# Designing a minibinder against shikimate kinase

The binder covers a patch of helices and loops on shikimate kinase from an unclassified Acidobacteriota bacterium, where nonpolar side chains lie among glutamates and arginines. It has 64 residues and meets this surface mainly through two helices.

Target sequence: MTDEIVLPHSVRKAHSAMAVALVGFMGAGKTTVGEALALQLGWRFTDLDKLIETREGRSIEQIFQESGEAFFRRVEHALLRDSLEALSDPTVLALGGGAFAQAANCELLASANVPVVFLDAPVEELFRRCEQPGVVRPLRRSLDEFRELYNYRRPSYRKAQLQIATGNKEISSIGEEIIFGLGLIPASGAE

Starting binder: MKSFKFEFEEPGFSASFSASNKYPAIEAFFIMAFALLNSGNEDAEEIFDKQYEKFQKFLKENFQ

This is the structural model for those sequences.
Amino acid sequence: MTDEIVLPHSVRKAHSAMAVALVGFMGAGKTTVGEALALQLGWRFTDLDKLIETREGRSIEQIFQESGEAFFRRVEHALLRDSLEALSDPTVLALGGGAFAQAANCELLASANVPVVFLDAPVEELFRRCEQPGVVRPLRRSLDEFRELYNYRRPSYRKAQLQIATGNKEISSIGEEIIFGLGLIPASGAE
Amino acid sequence: MKSFKFEFEEPGFSASFSASNKYPAIEAFFIMAFALLNSGNEDAEEIFDKQYEKFQKFLKENFQ
Repeated sequence: MTDEIVLPHSVRKAHSAMAVALVGFMGAGKTTVGEALALQLGWRFTDLDKLIETREGRSIEQIFQESGEAFFRRVEHALLRDSLEALSDPTVLALGGGAFAQAANCELLASANVPVVFLDAPVEELFRRCEQPGVVRPLRRSLDEFRELYNYRRPSYRKAQLQIATGNKEISSIGEEIIFGLGLIPASGAE
Repeated sequence: MKSFKFEFEEPGFSASFSASNKYPAIEAFFIMAFALLNSGNEDAEEIFDKQYEKFQKFLKENFQ
């Protein structure tokens, strides 16, 4: 009688992944979860918005003000492409809130076989996470517009291969759900 | 497609954006609002209240 170890198909498929992309709305915790996930895996972490700011020498706010949204989207797409082409080690990649709403960026990720994870929470909780602790009440007046933008964007996020509800969960537990859900394998020598 | 400019022009905080669609305009508004509210400006709440009323009118006039 011969015993064979048969790996689940999803685990074997994800074994060769060079990146995982995290998407979600403002307040979803893409950077925080992404850093923790990368640490758990022994992978690199890249935040695309931070990379854009570094390359441009300007904040996102300044880019929008001085050069406009169309310019921002072109830089965003170019840097996403360059990041995916330059991968030398497994990487967790956090995308800005509007990046996955762009069809060209979805195509880049699909072409690179990068699995995408949607980090979600109730929109009111996302809104609270964007506020400074105990300081800012004026943003409450704008919750309707925040919700409207969230609802506009959510169909794009739902194209992700894996969707994780982040409410009332420890950051480490979210990372474990991603690892298990995608069958990710920690880098060799992550000891 | 026609593009419309919105300006945050107040003492101690100046910013602007242009948008041709409602949702990019809402996103740009929040980017600038968060920058204002996290700036440490003592008048940030008063500035935000004025700009939010102006922004509601901007949306209604240009994208409704």

All structures and binding outcomes here are computed, not measured. Each design is compared with the baseline, the best design up to that point.

## The first helix and a neighboring strand

Ile26, in the binder's first helix, rests against the target's Glu145 and Leu149. Is Ile26→Pro predicted to bind more tightly or more loosely? Far more loosely. No reliable bound arrangement emerges, probably because proline lacks the backbone NH that a helix needs beyond its first turn.

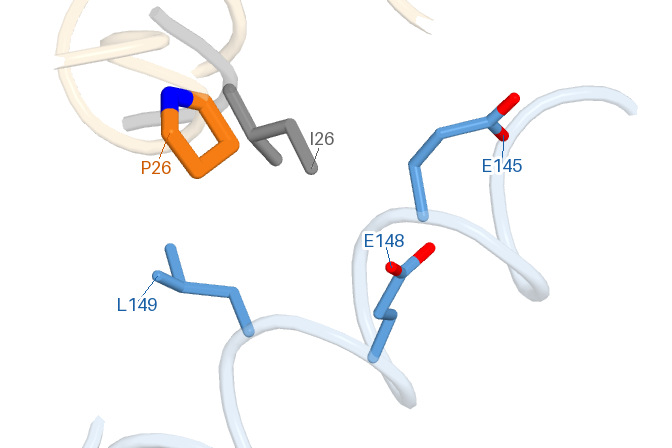
Ile26→Pro, overlaid on the baseline's pose near target Glu145, Glu148 and Leu149, with the old side chain gray, the new one orange and target residues blue. In every panel, a dashed line is a polar contact in that particular model; the text goes by what most predictions agree on, which may be fewer bonds.

Further along, the binder's Phe34 lies against target Met26, Cys130 and Leu139. Does Phe34→Met weaken the modelled interaction? Yes, it does. Methionine only grazes Cys130 and Leu139, suggesting that a flexible chain fills this space less well than a broad ring.

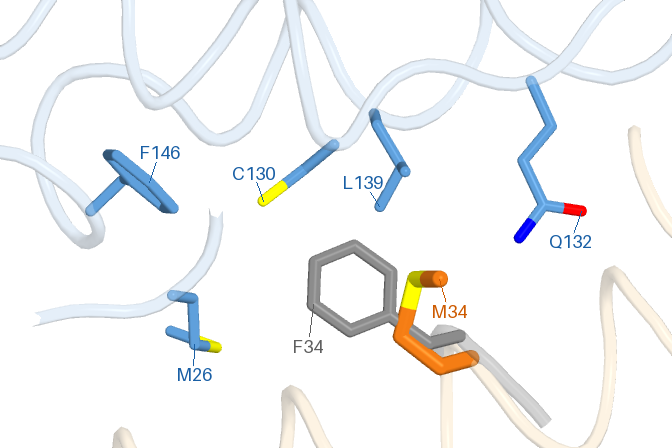
Phe34→Met beside target Met26, Cys130 and Leu139.

Near the start of that helix, Tyr23 touches target Glu148, Leu149 and Tyr152. Does Tyr23→Pro damage the interface? No, predicted binding holds. Proline keeps only the Tyr152 contact, while the binder's Lys22 and Ile26 settle against Glu148. Helices often accept proline in their first turn, which may explain the tolerance.

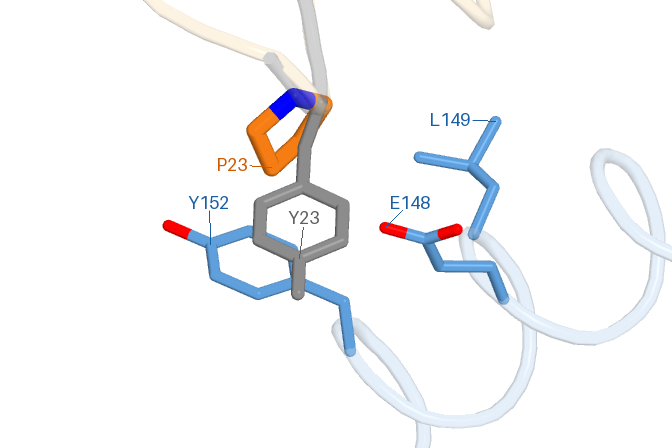
Tyr23→Pro beside target Glu148, Leu149 and Tyr152.

Phe30, in the same helix, nestles among target Met26, Ser142, Glu145 and Phe146. Does computed binding get worse or better with Phe30→His? Much worse. The model finds no convincing placement for the binder, and the smaller, more polar ring is probably a poor match for Met26 and Phe146.

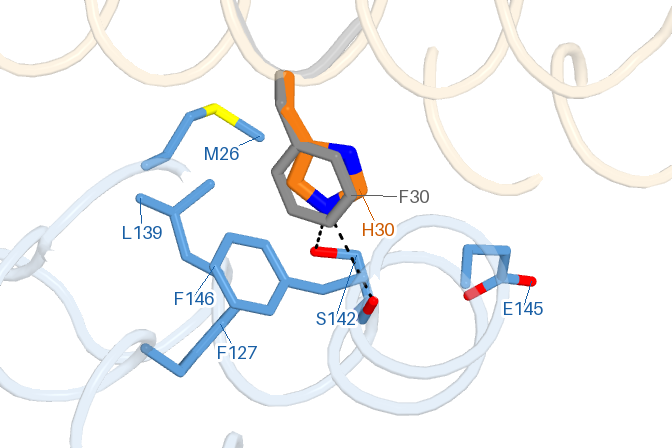
Phe30→His among target Met26, Ser142, Glu145 and Phe146.

Ala15, on the binder's second strand, just brushes target Gln65. If built, would Ala15→Gly be expected to beat the baseline? Probably not; they would be even. Glycine brushes Gln65 too, so the missing methyl group seems to contribute little.

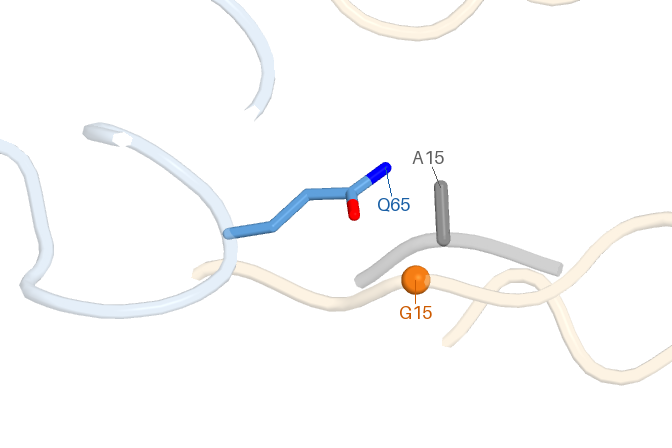
Ala15→Gly near target Gln65.

Would Phe34→Glu, replacing the binder's ring against target Met26, Cys130 and Leu139, give a firmer predicted hold? No, a less firm one. Glutamate makes no lasting contact with the target. A charge is ill suited to these nonpolar neighbors, and the methionine result suggests that shape matters as well.

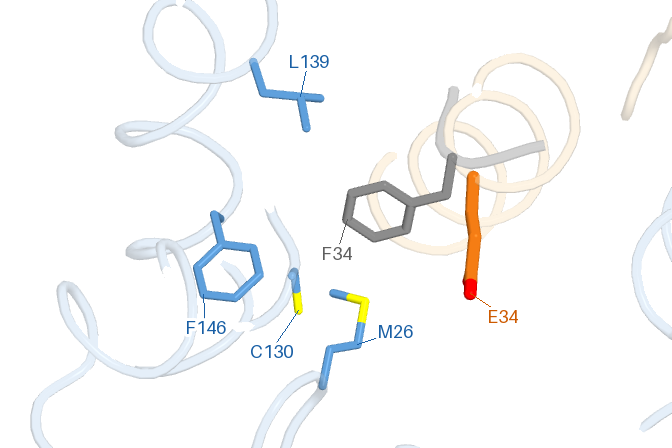
Phe34→Glu near target Met26, Cys130 and Leu139.

## Around the target's loops

In the binder's second helix, Phe48 covers target Pro138 and Leu139. Its neighbor Tyr52 lies along target Arg141, Ser142 and Glu145, hydrogen bonding to Glu145 and the Arg141 backbone. Do Phe48→Ile and Tyr52→Trp together tighten or loosen modelled binding? They loosen it. Isoleucine reaches only Leu139, and tryptophan keeps the packing without the hydrogen bonds. Elsewhere, binder Tyr23 gains a hydrogen bond to target Glu148, and binder Phe34 meets target Phe146. Either edit, or both, could be responsible for the decline.

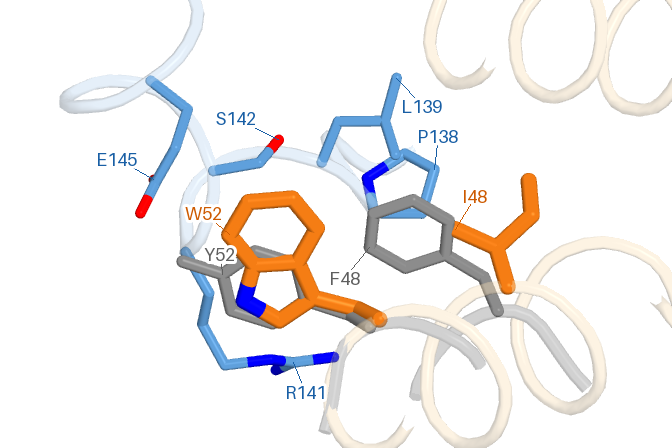
Phe48→Ile and Tyr52→Trp beside target Pro138, Leu139, Arg141, Ser142 and Glu145.

Late in the binder's first helix, Asn38 leans on target Gln132. Does Asn38→Trp weaken the interaction? No, the prediction is essentially unchanged. Tryptophan also leans on Gln132, and its extra bulk apparently finds nothing more to grip.

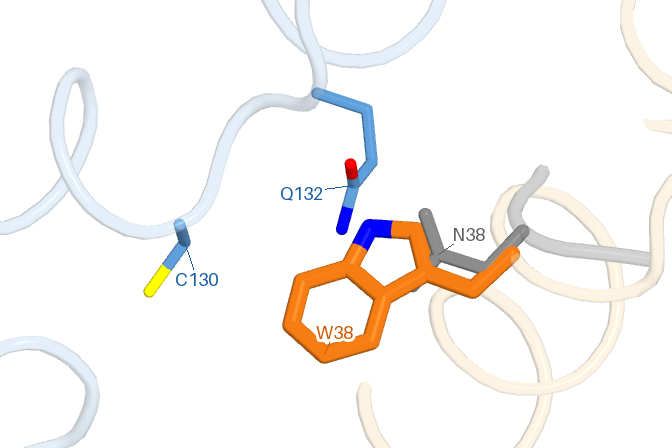
Asn38→Trp near target Cys130 and Gln132.

Glu45, in the binder's second helix, sits against target Pro138. Does Glu45→Thr harm the interface? No, binding is expected to hold. Threonine keeps that contact, which suggests it needs no negative charge.

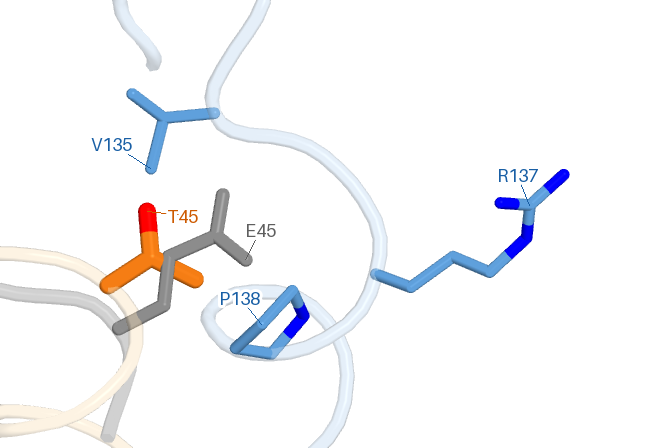
Glu45→Thr near target Val135, Arg137 and Pro138.

The binder's Phe48 covers target Pro138 and Leu139. Is computed binding worse or better with Phe48→Tyr? Worse. Tyrosine keeps both contacts and adds a hydrogen bond to target Ser142, so the contacts alone do not explain the drop. The bond may not repay the cost of stripping water from the hydroxyl.

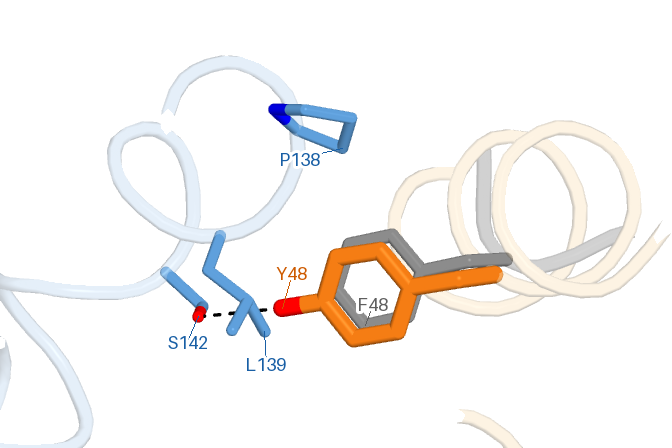
Phe48→Tyr beside target Pro138, Leu139 and Ser142.

## The middle of the interface

The binder's Phe30 touches target Met26, Ser142, Glu145 and Phe146. Would Phe30→Trp be expected to outdo the baseline? Probably not; the two come out level. Tryptophan keeps Met26 and Phe146 but trades the others for target Phe127, which binder Phe34 now also reaches. Binder Tyr23 hydrogen bonds to target Glu148, and the backbone of binder Ser16 to target Gln65. However, the binder's Phe34, Leu37 and Phe48 all lose target Leu139. A large, mostly nonpolar ring seems acceptable, with gains and losses roughly cancelling.

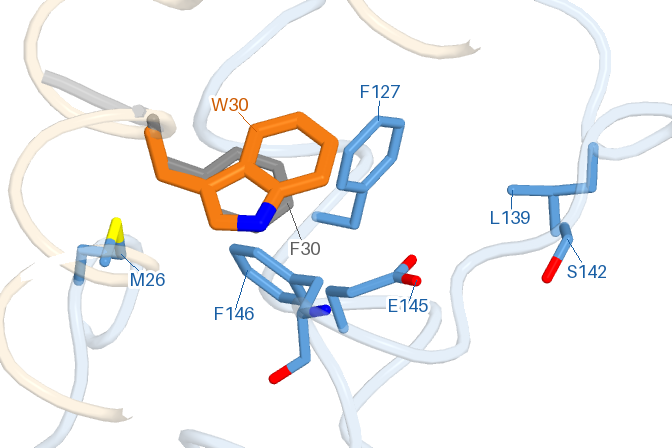
Phe30→Trp among target Met26, Phe127, Leu139 and Phe146.

Glu27, in the binder's first helix, forms salt bridges with target Arg73 and Arg153, although it sits close to the like-charged target Glu69. Would Glu27→Trp hold the target more firmly? No, less firmly in the model. Tryptophan contacts target Met26, Phe64, Leu149 and Arg153, but this packing apparently cannot replace the charge pairing.

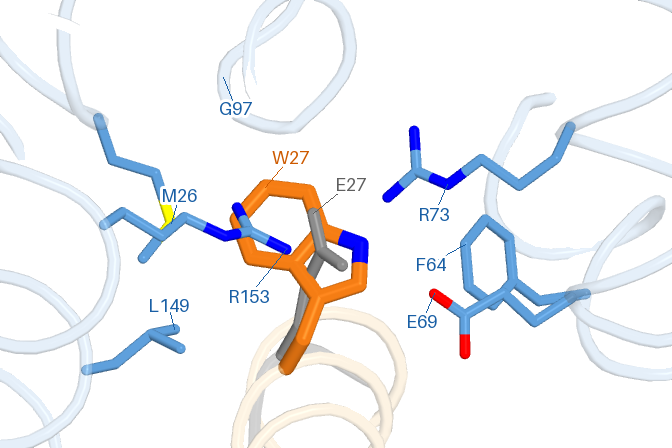
Glu27→Trp among target Met26, Phe64, Glu69, Arg73, Leu149 and Arg153.

Does Phe30→Tyr, adding a hydroxyl to the binder's ring amid target Met26, Ser142, Glu145 and Phe146, bind more tightly or more loosely? More loosely, by prediction. Tyrosine retains those neighbors, adds target Leu139 and hydrogen bonds to the side chain and backbone of Ser142. Those contacts do not account for the loss. Taken with histidine and tryptophan, the result suggests that this site prefers a large ring without a polar tip.

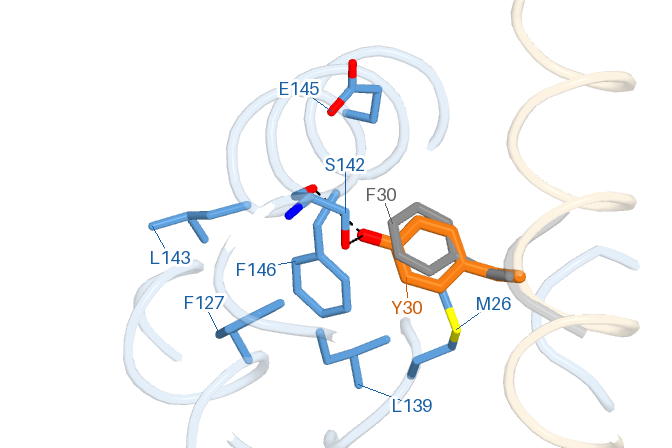
Phe30→Tyr among target Met26, Leu139, Ser142, Glu145 and Phe146.

## The margins of the interface

Glu9, on the binder's first strand, has no persistent target contact, while its Asn38 touches target Gln132. Do Glu9→Ser and Asn38→Lys together weaken the interaction? No, it is predicted to tighten, and this design becomes the baseline. Ser9 makes no persistent contact either, and Lys38 only skims Gln132, so the contacts leave the gain unexplained. Both edits make the binder less negative, which might suit the acidic residues on this face, but neither can be credited separately.

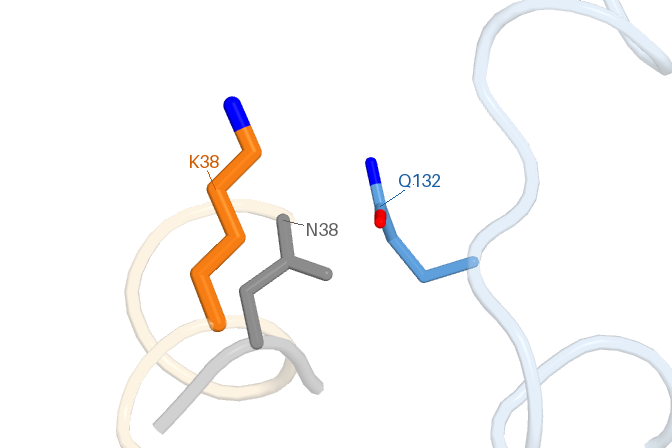
Asn38→Lys near target Gln132.

In the new baseline, Met32 of the first helix lies against target Glu61 and Gln65. Does Met32→His damage the interface? No, modelled binding benefits, and the edit is carried forward. Histidine keeps both contacts, and binder Ser14 gains a hydrogen bond to Gln65. A polar ring plausibly suits these polar neighbors better than methionine does.

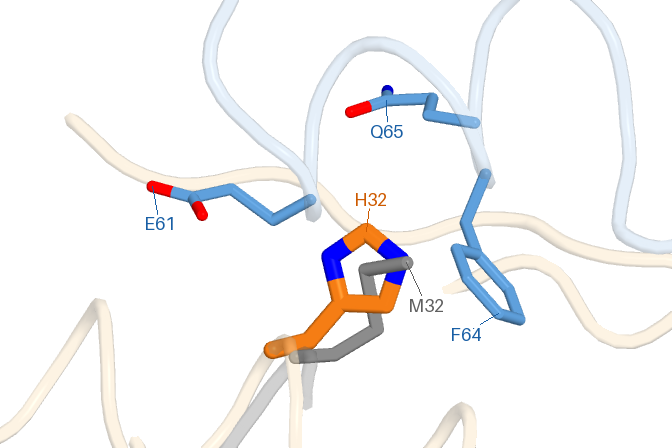
Met32→His beside target Glu61, Phe64 and Gln65.

Pro24, early in the binder's first helix, touches target Glu69. Does predicted binding get worse or better with Pro24→Ile? Better, so this edit joins the baseline. Isoleucine touches the same residue, leaving the cause uncertain; it may fit more snugly against the glutamate's carbon chain or subtly adjust the start of the helix.

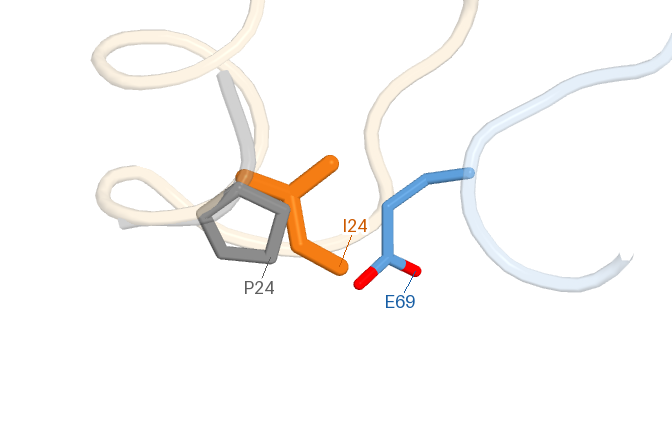
Pro24→Ile beside target Glu69.

The binder's Tyr23 still rests on target Glu148, Leu149 and Tyr152. Would Tyr23→Phe be expected to beat the baseline? Probably not; they are about even, and tyrosine stays. Phenylalanine keeps Leu149 and Tyr152 but loses Glu148. As with proline, the hydroxyl appears dispensable.

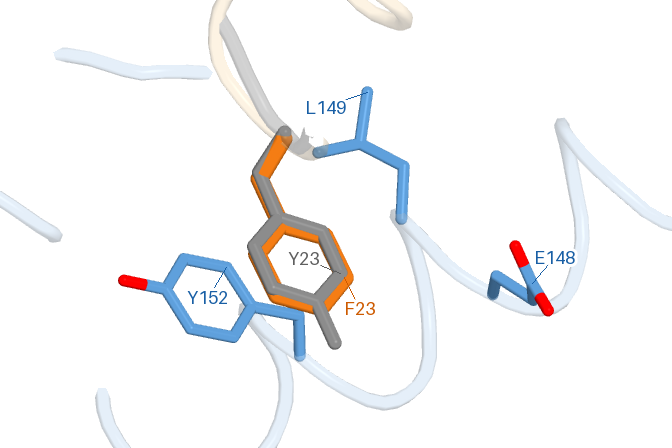
Tyr23→Phe beside target Glu148, Leu149 and Tyr152.

## What this target wants from a binder

The best design combines Glu9→Ser, Asn38→Lys, Met32→His and Pro24→Ile. It is predicted to bind far better than the starting binder, with a confidently modelled interface.

Final binder: MKSFKFEFSEPGFSASFSASNKYIAIEAFFIHAFALLKSGNEDAEEIFDKQYEKFQKFLKENFQ

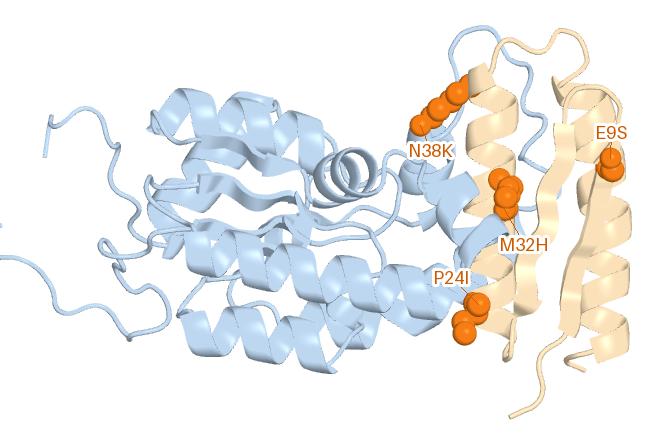
The final complex, with the target pale blue, the binder pale orange and side chains that differ from the start as orange spheres.

The predictions favor a nonpolar, aromatic core on the binder: phenylalanine or tryptophan at 30 against target Met26 and Phe146, phenylalanine at 34 against target Met26, Cys130 and Leu139, and phenylalanine at 48 over target Pro138 and Leu139. They also favor keeping binder Ile26 against target Leu149, and binder Glu27 paired with target Arg73 and Arg153. The binder's Tyr52 keeps its hydrogen bonds in the final model, though it is never edited alone. Its Ile31 against target Ile60 and Phe64, and its Asp49 and Glu53 paired with target Arg141, persist but are untested.

The predicted gains come outside that core, from binder histidine at 32, isoleucine at 24, and serine at 9 together with lysine at 38. Binder positions 15, 23, 38 and 45 tolerate the substitutions tried. The predictions argue against proline at 26, histidine at 30, methionine or glutamate at 34, and trading the charge at 27 for bulk. They also disfavor tyrosine at 30 or 48, even though it adds hydrogen bonding to the target.